The target is a histidine phosphatase family protein from Alphaproteobacteria, or possibly one domain of it. Its sequence is: MALTLLRHTTPDVAPGICYGRTDLDVVDTFAEEAARVVVSLPRIDRIFSSPLMRCASLADFVGEQTGLSPIRDDRLIEMDFGRWEMQAWGDLPRHELDAWANDFLDARPHGGESVAELTARTRAAIS

The site is mostly helical. Target residues W89, R94, L97, W100 and A101 form one stretch, F104 and L105 follow in a loop, and V115, T119, T122, R123 and I126 line a helix beyond it.

The binder is a nanobody, and its starting sequence is: QVQLQESGGGLVQPGGSLRLSCAASGSVPDMDKVGWYRQAPGKQREQVATIPLGVPPLYADSVKGRFTISRDNAKNTVYLQMNSLKPEDTAVYYCNAITIDLLLEIYDSWGQGTQVTVSS

Co-folded model of the target and the binder:
Amino acid sequence: MALTLLRHTTPDVAPGICYGRTDLDVVDTFAEEAARVVVSLPRIDRIFSSPLMRCASLADFVGEQTGLSPIRDDRLIEMDFGRWEMQAWGDLPRHELDAWANDFLDARPHGGESVAELTARTRAAIS
Amino acid sequence: QVQLQESGGGLVQPGGSLRLSCAASGSVPDMDKVGWYRQAPGKQREQVATIPLGVPPLYADSVKGRFTISRDNAKNTVYLQMNSLKPEDTAVYYCNAITIDLLLEIYDSWGQGTQVTVSS
């Protein structure tokens, strides 16, 4: 069993903005970006996707090209950054960023998910 | 798994500068967080500077404005430029990297450390 991981295409959000669970759409270059992704894909038999628009759009594009129907799985949603979502990284409280840096895997200063929690649910989804 | 090797430490006078390097080798995926930590004798290890992937560099208050962390992904190397060094900066400096592989296994890798001594 081989696993291929794809990152979504460019989201419609300003550079330097923190996002994870926020359901952002894609920019108008999506079709060109998605076509480049498809050219580089190995042979696949199944598609699983986060339900978020930016991920689902790519999964649907790949599904049309391959004749496969994507399966949505909430466990593949990007990290929940809690209160940090939709704020510039440069504007976040320094003491919260420091807490995160000092305990990267387990800290949740934003009130969302830790890196460890994200990794555990994603691992469960791909096992 | 990433293996880390620090270099560039040494003895320097107050006000001097040093540049530390941390070369990463082995199976070197994108490192999800890289950073420099330091430990002075009899003290706990403390964060100096870190770069989580996609996030601007984060600095300890004691070094802000004097130290600059950077990474060169082509060389798989992390740097710490240390300017305006003070005796209080004397410590062993450690490079750290956290990587998450394709199987979502988490690896927390540390170098062996490089001594920085600031004294007249």

Both chains are numbered sequentially, without an antibody scheme. All structures are computed, and each effect on binding reflects a prediction model's assessment of the interface, not a measurement. Every round modifies the best design so far, called the parent.

Round 1 tries V55→Y/I100→G in the binder, and predicted affinity falls sharply. In the parent, V55 of CDR2 rests against target W89 and W100, while I100 of CDR3 grazes target V115 and T119. The variant cannot be placed reliably. Tyrosine may crowd the tryptophans, or glycine may loosen CDR3.

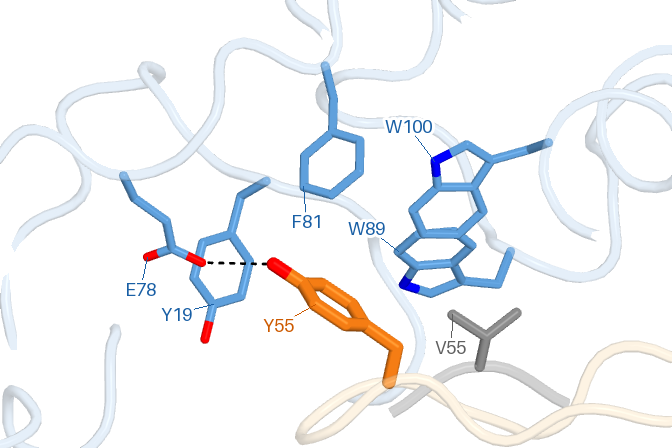
Binder V55→Y near target F81, W89 and W100, with the old side chain gray, the new one orange and target residues blue. Here and below, any dashes link polar atoms that lie close in one sampled model; the text counts only contacts that most of the models share.

Round 2, V55→L/L58→V/I106→L, is expected to reduce affinity greatly. Besides V55, it alters L58 in CDR2, which meets target L97, and I106 in CDR3, which meets target L105 and T119. No dependable pose emerges. All three side chains stay hydrophobic, which suggests that shape matters at one or more of these positions.

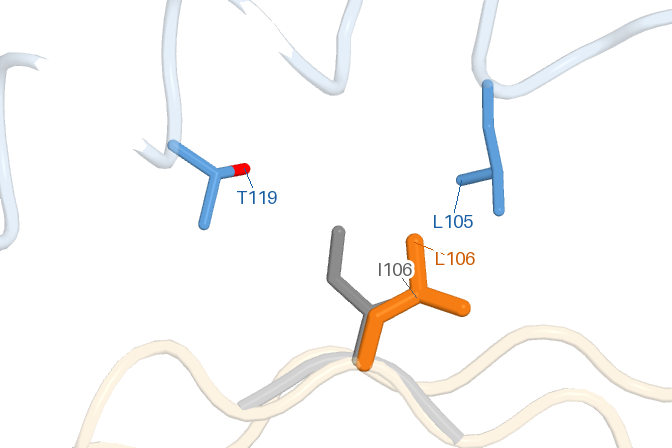
Binder I106→L, overlaid on the parent's pose, with target L105 and T119.

In round 3, T50→K is predicted to destabilize the complex severely. T50 in CDR2 only brushes target A101, yet with lysine there the binding mode becomes uncertain. A long, charged side chain probably lacks room or solvation in this spot.

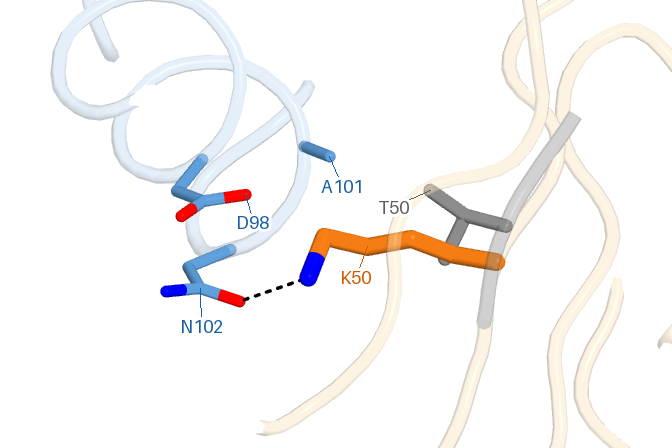
Binder T50→K near target D98, A101 and N102.

Round 4 combines P52→E/L102→D/L104→F and is expected to hurt badly. The parent's P52, in CDR2, lies against target W100 and F104. In CDR3, L102 skims target L3, L5 and I126, and L104 sits on target T122, R123 and I126. Acids beside these hydrophobic surfaces are a plausible cause, but the variant has no trustworthy pose to confirm it.

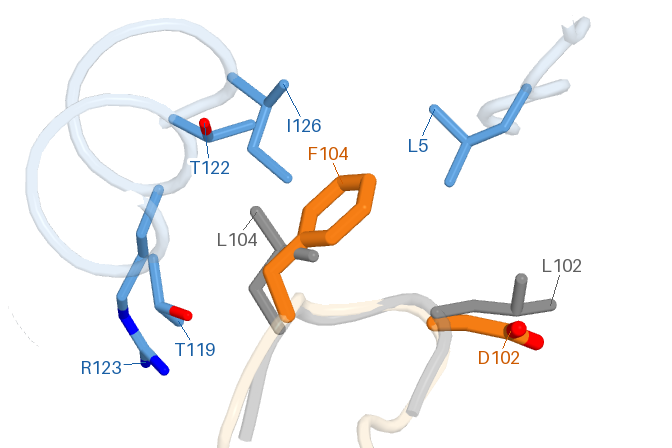
Binder L102→D/L104→F, overlaid on the parent's pose, with target L5, T122, R123 and I126.

With L102→W/L104→H in round 5, predicted affinity falls steeply. The new contacts are unresolved. Tryptophan may be too bulky beside target L3 and L5, and polar histidine may be a poor replacement for leucine against target T122, R123 and I126.

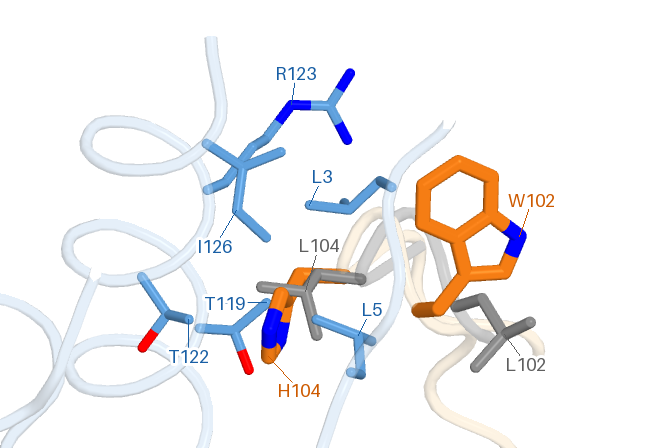
Binder L102→W/L104→H near target L3, L5, R123 and I126.

Round 6 makes D32→S/P52→S/G54→Y, which is expected to reduce affinity. In the parent, D32 of CDR1 lightly touches target F104, and G54 of CDR2 just reaches target W89. The variant's placement is unclear. Serine may give up proline's nonpolar contact with target W100 and F104, though either other substitution could be responsible.

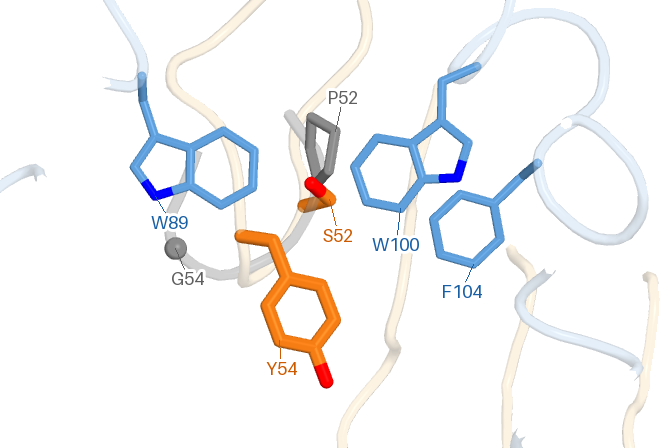
Binder P52→S/G54→Y near target W89, W100 and F104.

Round 7 pairs V55→W/L102→H and is predicted to destabilize the complex strongly. No reliable pose is found. As with tyrosine and leucine, the larger residue at binder position 55 may not fit beside target W89 and W100, although histidine also brings polarity toward target L3 and L5.

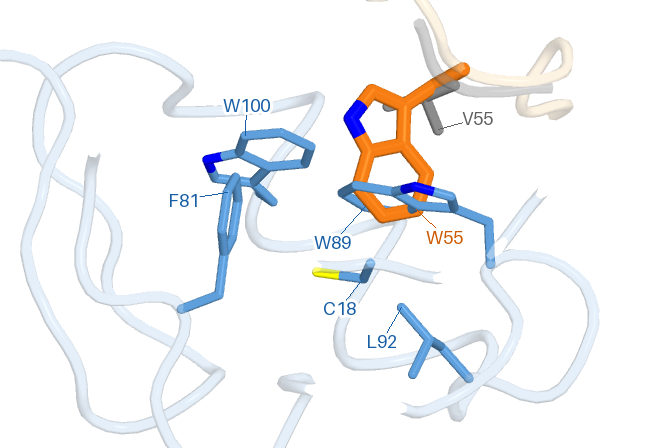
Binder V55→W, overlaid on the parent's pose, with target F81, W89 and W100.

Round 8 tries V55→A, and predicted affinity rises. Alanine keeps the contact with target W89 but no longer reaches W100, and binder framework residue Y37 loses its hydrogen bond to the backbone of target A101. These losses do not explain the gain, though relief of crowding is possible. The variant becomes the parent.

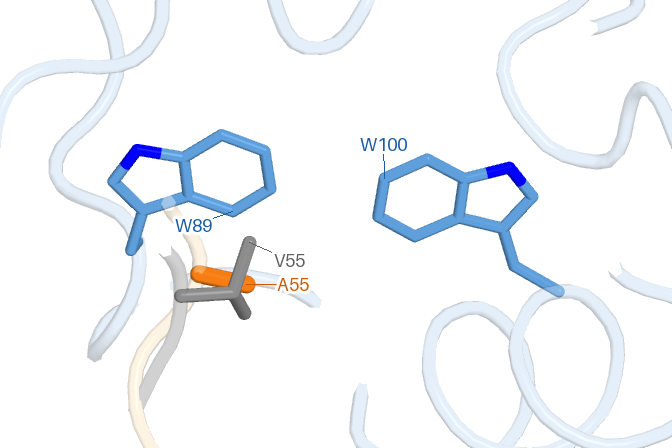
Binder V55→A near target W89 and W100.

In round 9, G54→Q/L104→F is expected to enhance affinity. Glutamine, like glycine, hardly engages target W89. Binder F104 keeps leucine's contacts with target T122, R123 and I126 and extends to T119, although a backbone hydrogen bond to R123 disappears. The ring's wider coverage of the helix may be the reason, but neither substitution is isolated. Both are carried forward, and the result suggests that phenylalanine alone does not account for round 4.

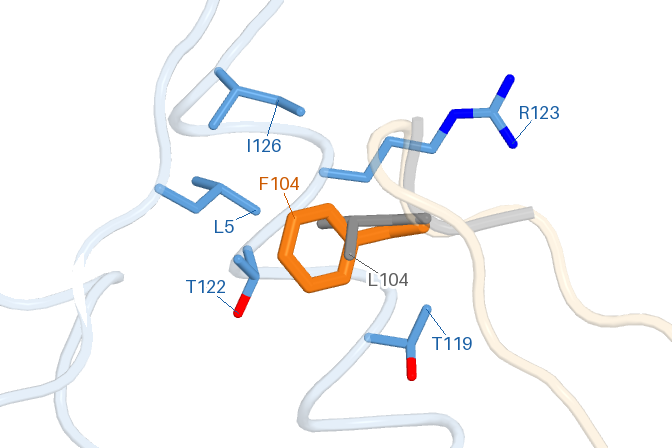
Binder L104→F near target T119, T122, R123 and I126.

Round 10, the reversion A55→V, leaves predicted affinity about the same. Valine touches target L97 and W100 as well as W89, and binder D32 settles against target F104. The added contacts bring no clear benefit, and alanine's earlier advantage seems to depend on the surrounding sequence. The parent keeps A55.

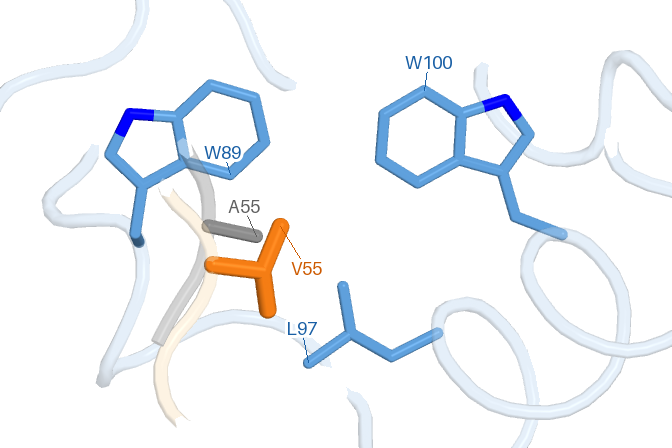
Binder A55→V near target W89, L97 and W100.

Binder F104→P, in round 11, is expected to hurt. Proline contacts target R123 and gains a backbone hydrogen bond to it, but loses target T119, T122 and I126. Broad side-chain coverage of this helix appears to be worth more than that bond, so phenylalanine stays.

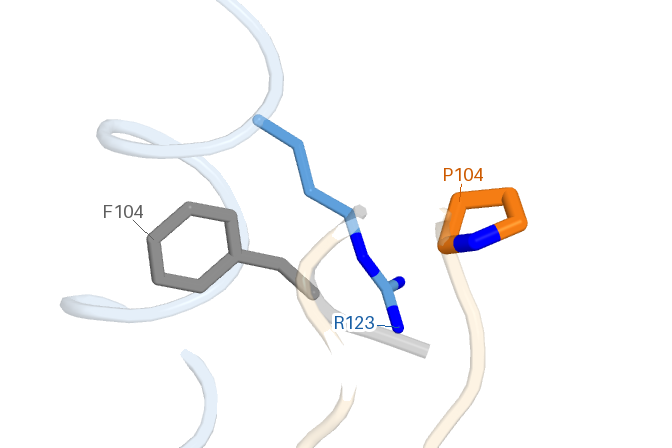
Binder F104→P beside target R123, with the parent overlaid on the new pose.

Round 12 introduces D32→P/K33→L in CDR1, with little change in predicted affinity. Proline makes firmer contact with target F104 than aspartate does. Leucine still meets that ring, but lacks lysine's contact with target A101 and the hydrogen bond to its backbone. Binder P52 and L53 both leave target F104, and L53 picks up target F81. Gains and losses may cancel, and the parent is retained.

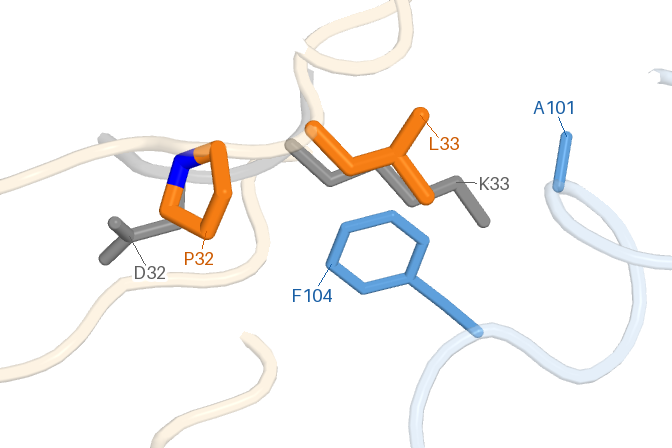
Binder D32→P/K33→L near target A101 and F104.

Round 13 makes binder F104→Y, and predicted affinity falls sharply. The only addition is a hydroxyl on the ring that covers target T119, T122, R123 and I126, yet the complex can no longer be modelled with confidence. The hydroxyl may clash with the helix or be buried without a partner.

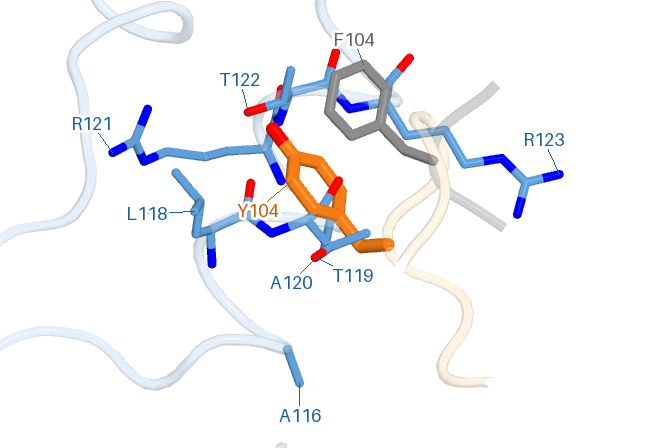
Binder F104→Y, overlaid on the parent's pose, with target T119, T122 and R123.

In round 14, D32→L is predicted to stabilize the complex. Leucine lies against target F104, which aspartate only grazes, and a nonpolar neighbour probably suits that ring better than a charge does. Elsewhere, binder Q54 closes on target W89, while binder F104 trades its contact with target T119 for a backbone hydrogen bond to R123. L32 is carried forward.

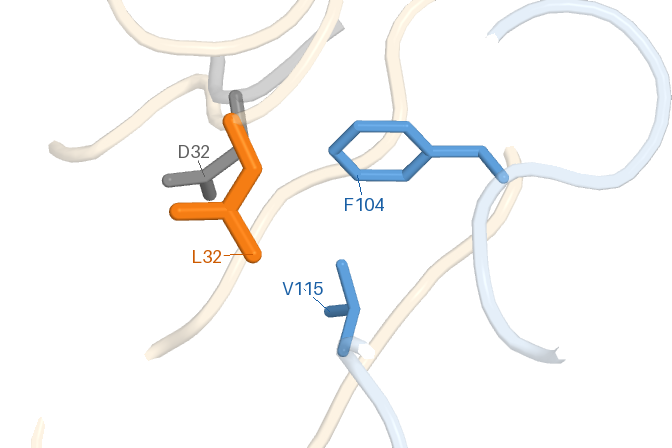
Binder D32→L near target F104 and V115.

Round 15, D30→S/P52→L/Y107→E, is expected to help. Leucine keeps proline's contacts with target W100 and F104 and adds A101. Binder positions 30 in CDR1 and 107 in CDR3 make no lasting contact before or after. Binder D61 regains a salt bridge to target R94 seen in the starting design. Meanwhile, binder K33 and Q54 lose their packing against target A101 and W89 respectively, and binder F104 loses its backbone bond to target R123. Fuller packing by L52 is a reasonable explanation, but the other substitutions could act indirectly. All three are kept.

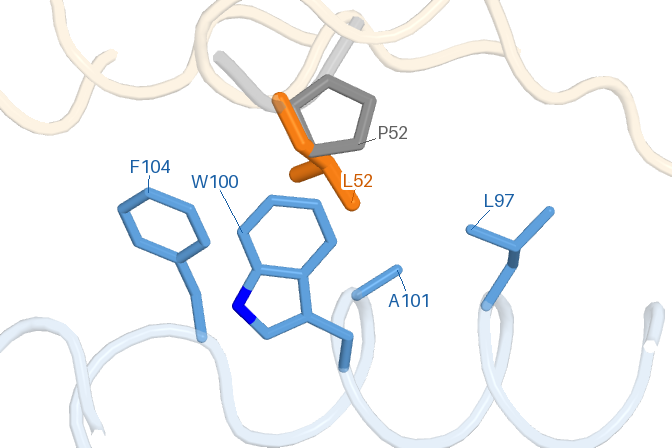
Binder P52→L near target L97, W100, A101 and F104.

The best design comes from round 15 and carries D30→S/D32→L/P52→L/G54→Q/V55→A/L104→F/Y107→E. Its interface is modelled with confidence, and its predicted affinity is far above the start's. Its sequence is: QVQLQESGGGLVQPGGSLRLSCAASGSVPSMLKVGWYRQAPGKQREQVATILLQAPPLYADSVKGRFTISRDNAKNTVYLQMNSLKPEDTAVYYCNAITIDLLFEIEDSWGQGTQVTVSS

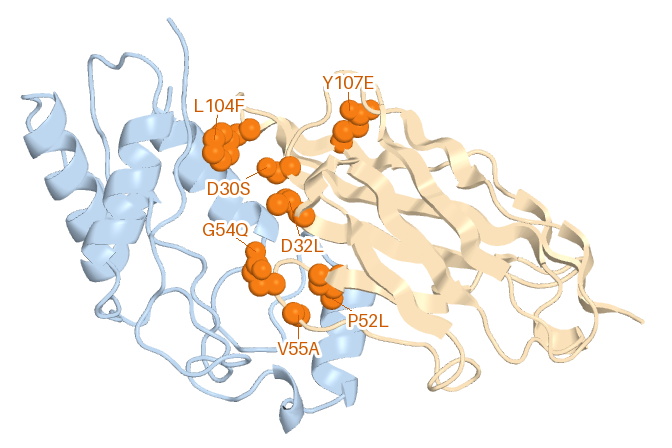
The final complex, with the target pale blue, the binder pale orange and side chains that differ from the start as orange spheres.

Against this target, the predictions favor a closely fitted hydrophobic surface. Binder L32, L52, L53 and I98 surround target F104, with L52 and L53 also covering target W100. Compact binder residues A55 and P56 meet target W89, and binder L58 meets target L97. In CDR3, I100, L102 and I106 cover target T119, L5 and L105, while phenylalanine at binder position 104 spans target T122, R123 and I126. Polar links complete the interface, though none is tested alone: binder K33 bonds to the backbone of target A101, and binder D61 and E105 form salt bridges with target R94 and R123.

The predictions most clearly disfavor lysine at binder position 50 and tyrosine or proline at 104. On the weaker evidence of combined substitutions, they also discourage residues larger than valine at 55, polar or acidic ones at 52, and charged, polar or very bulky ones at 102.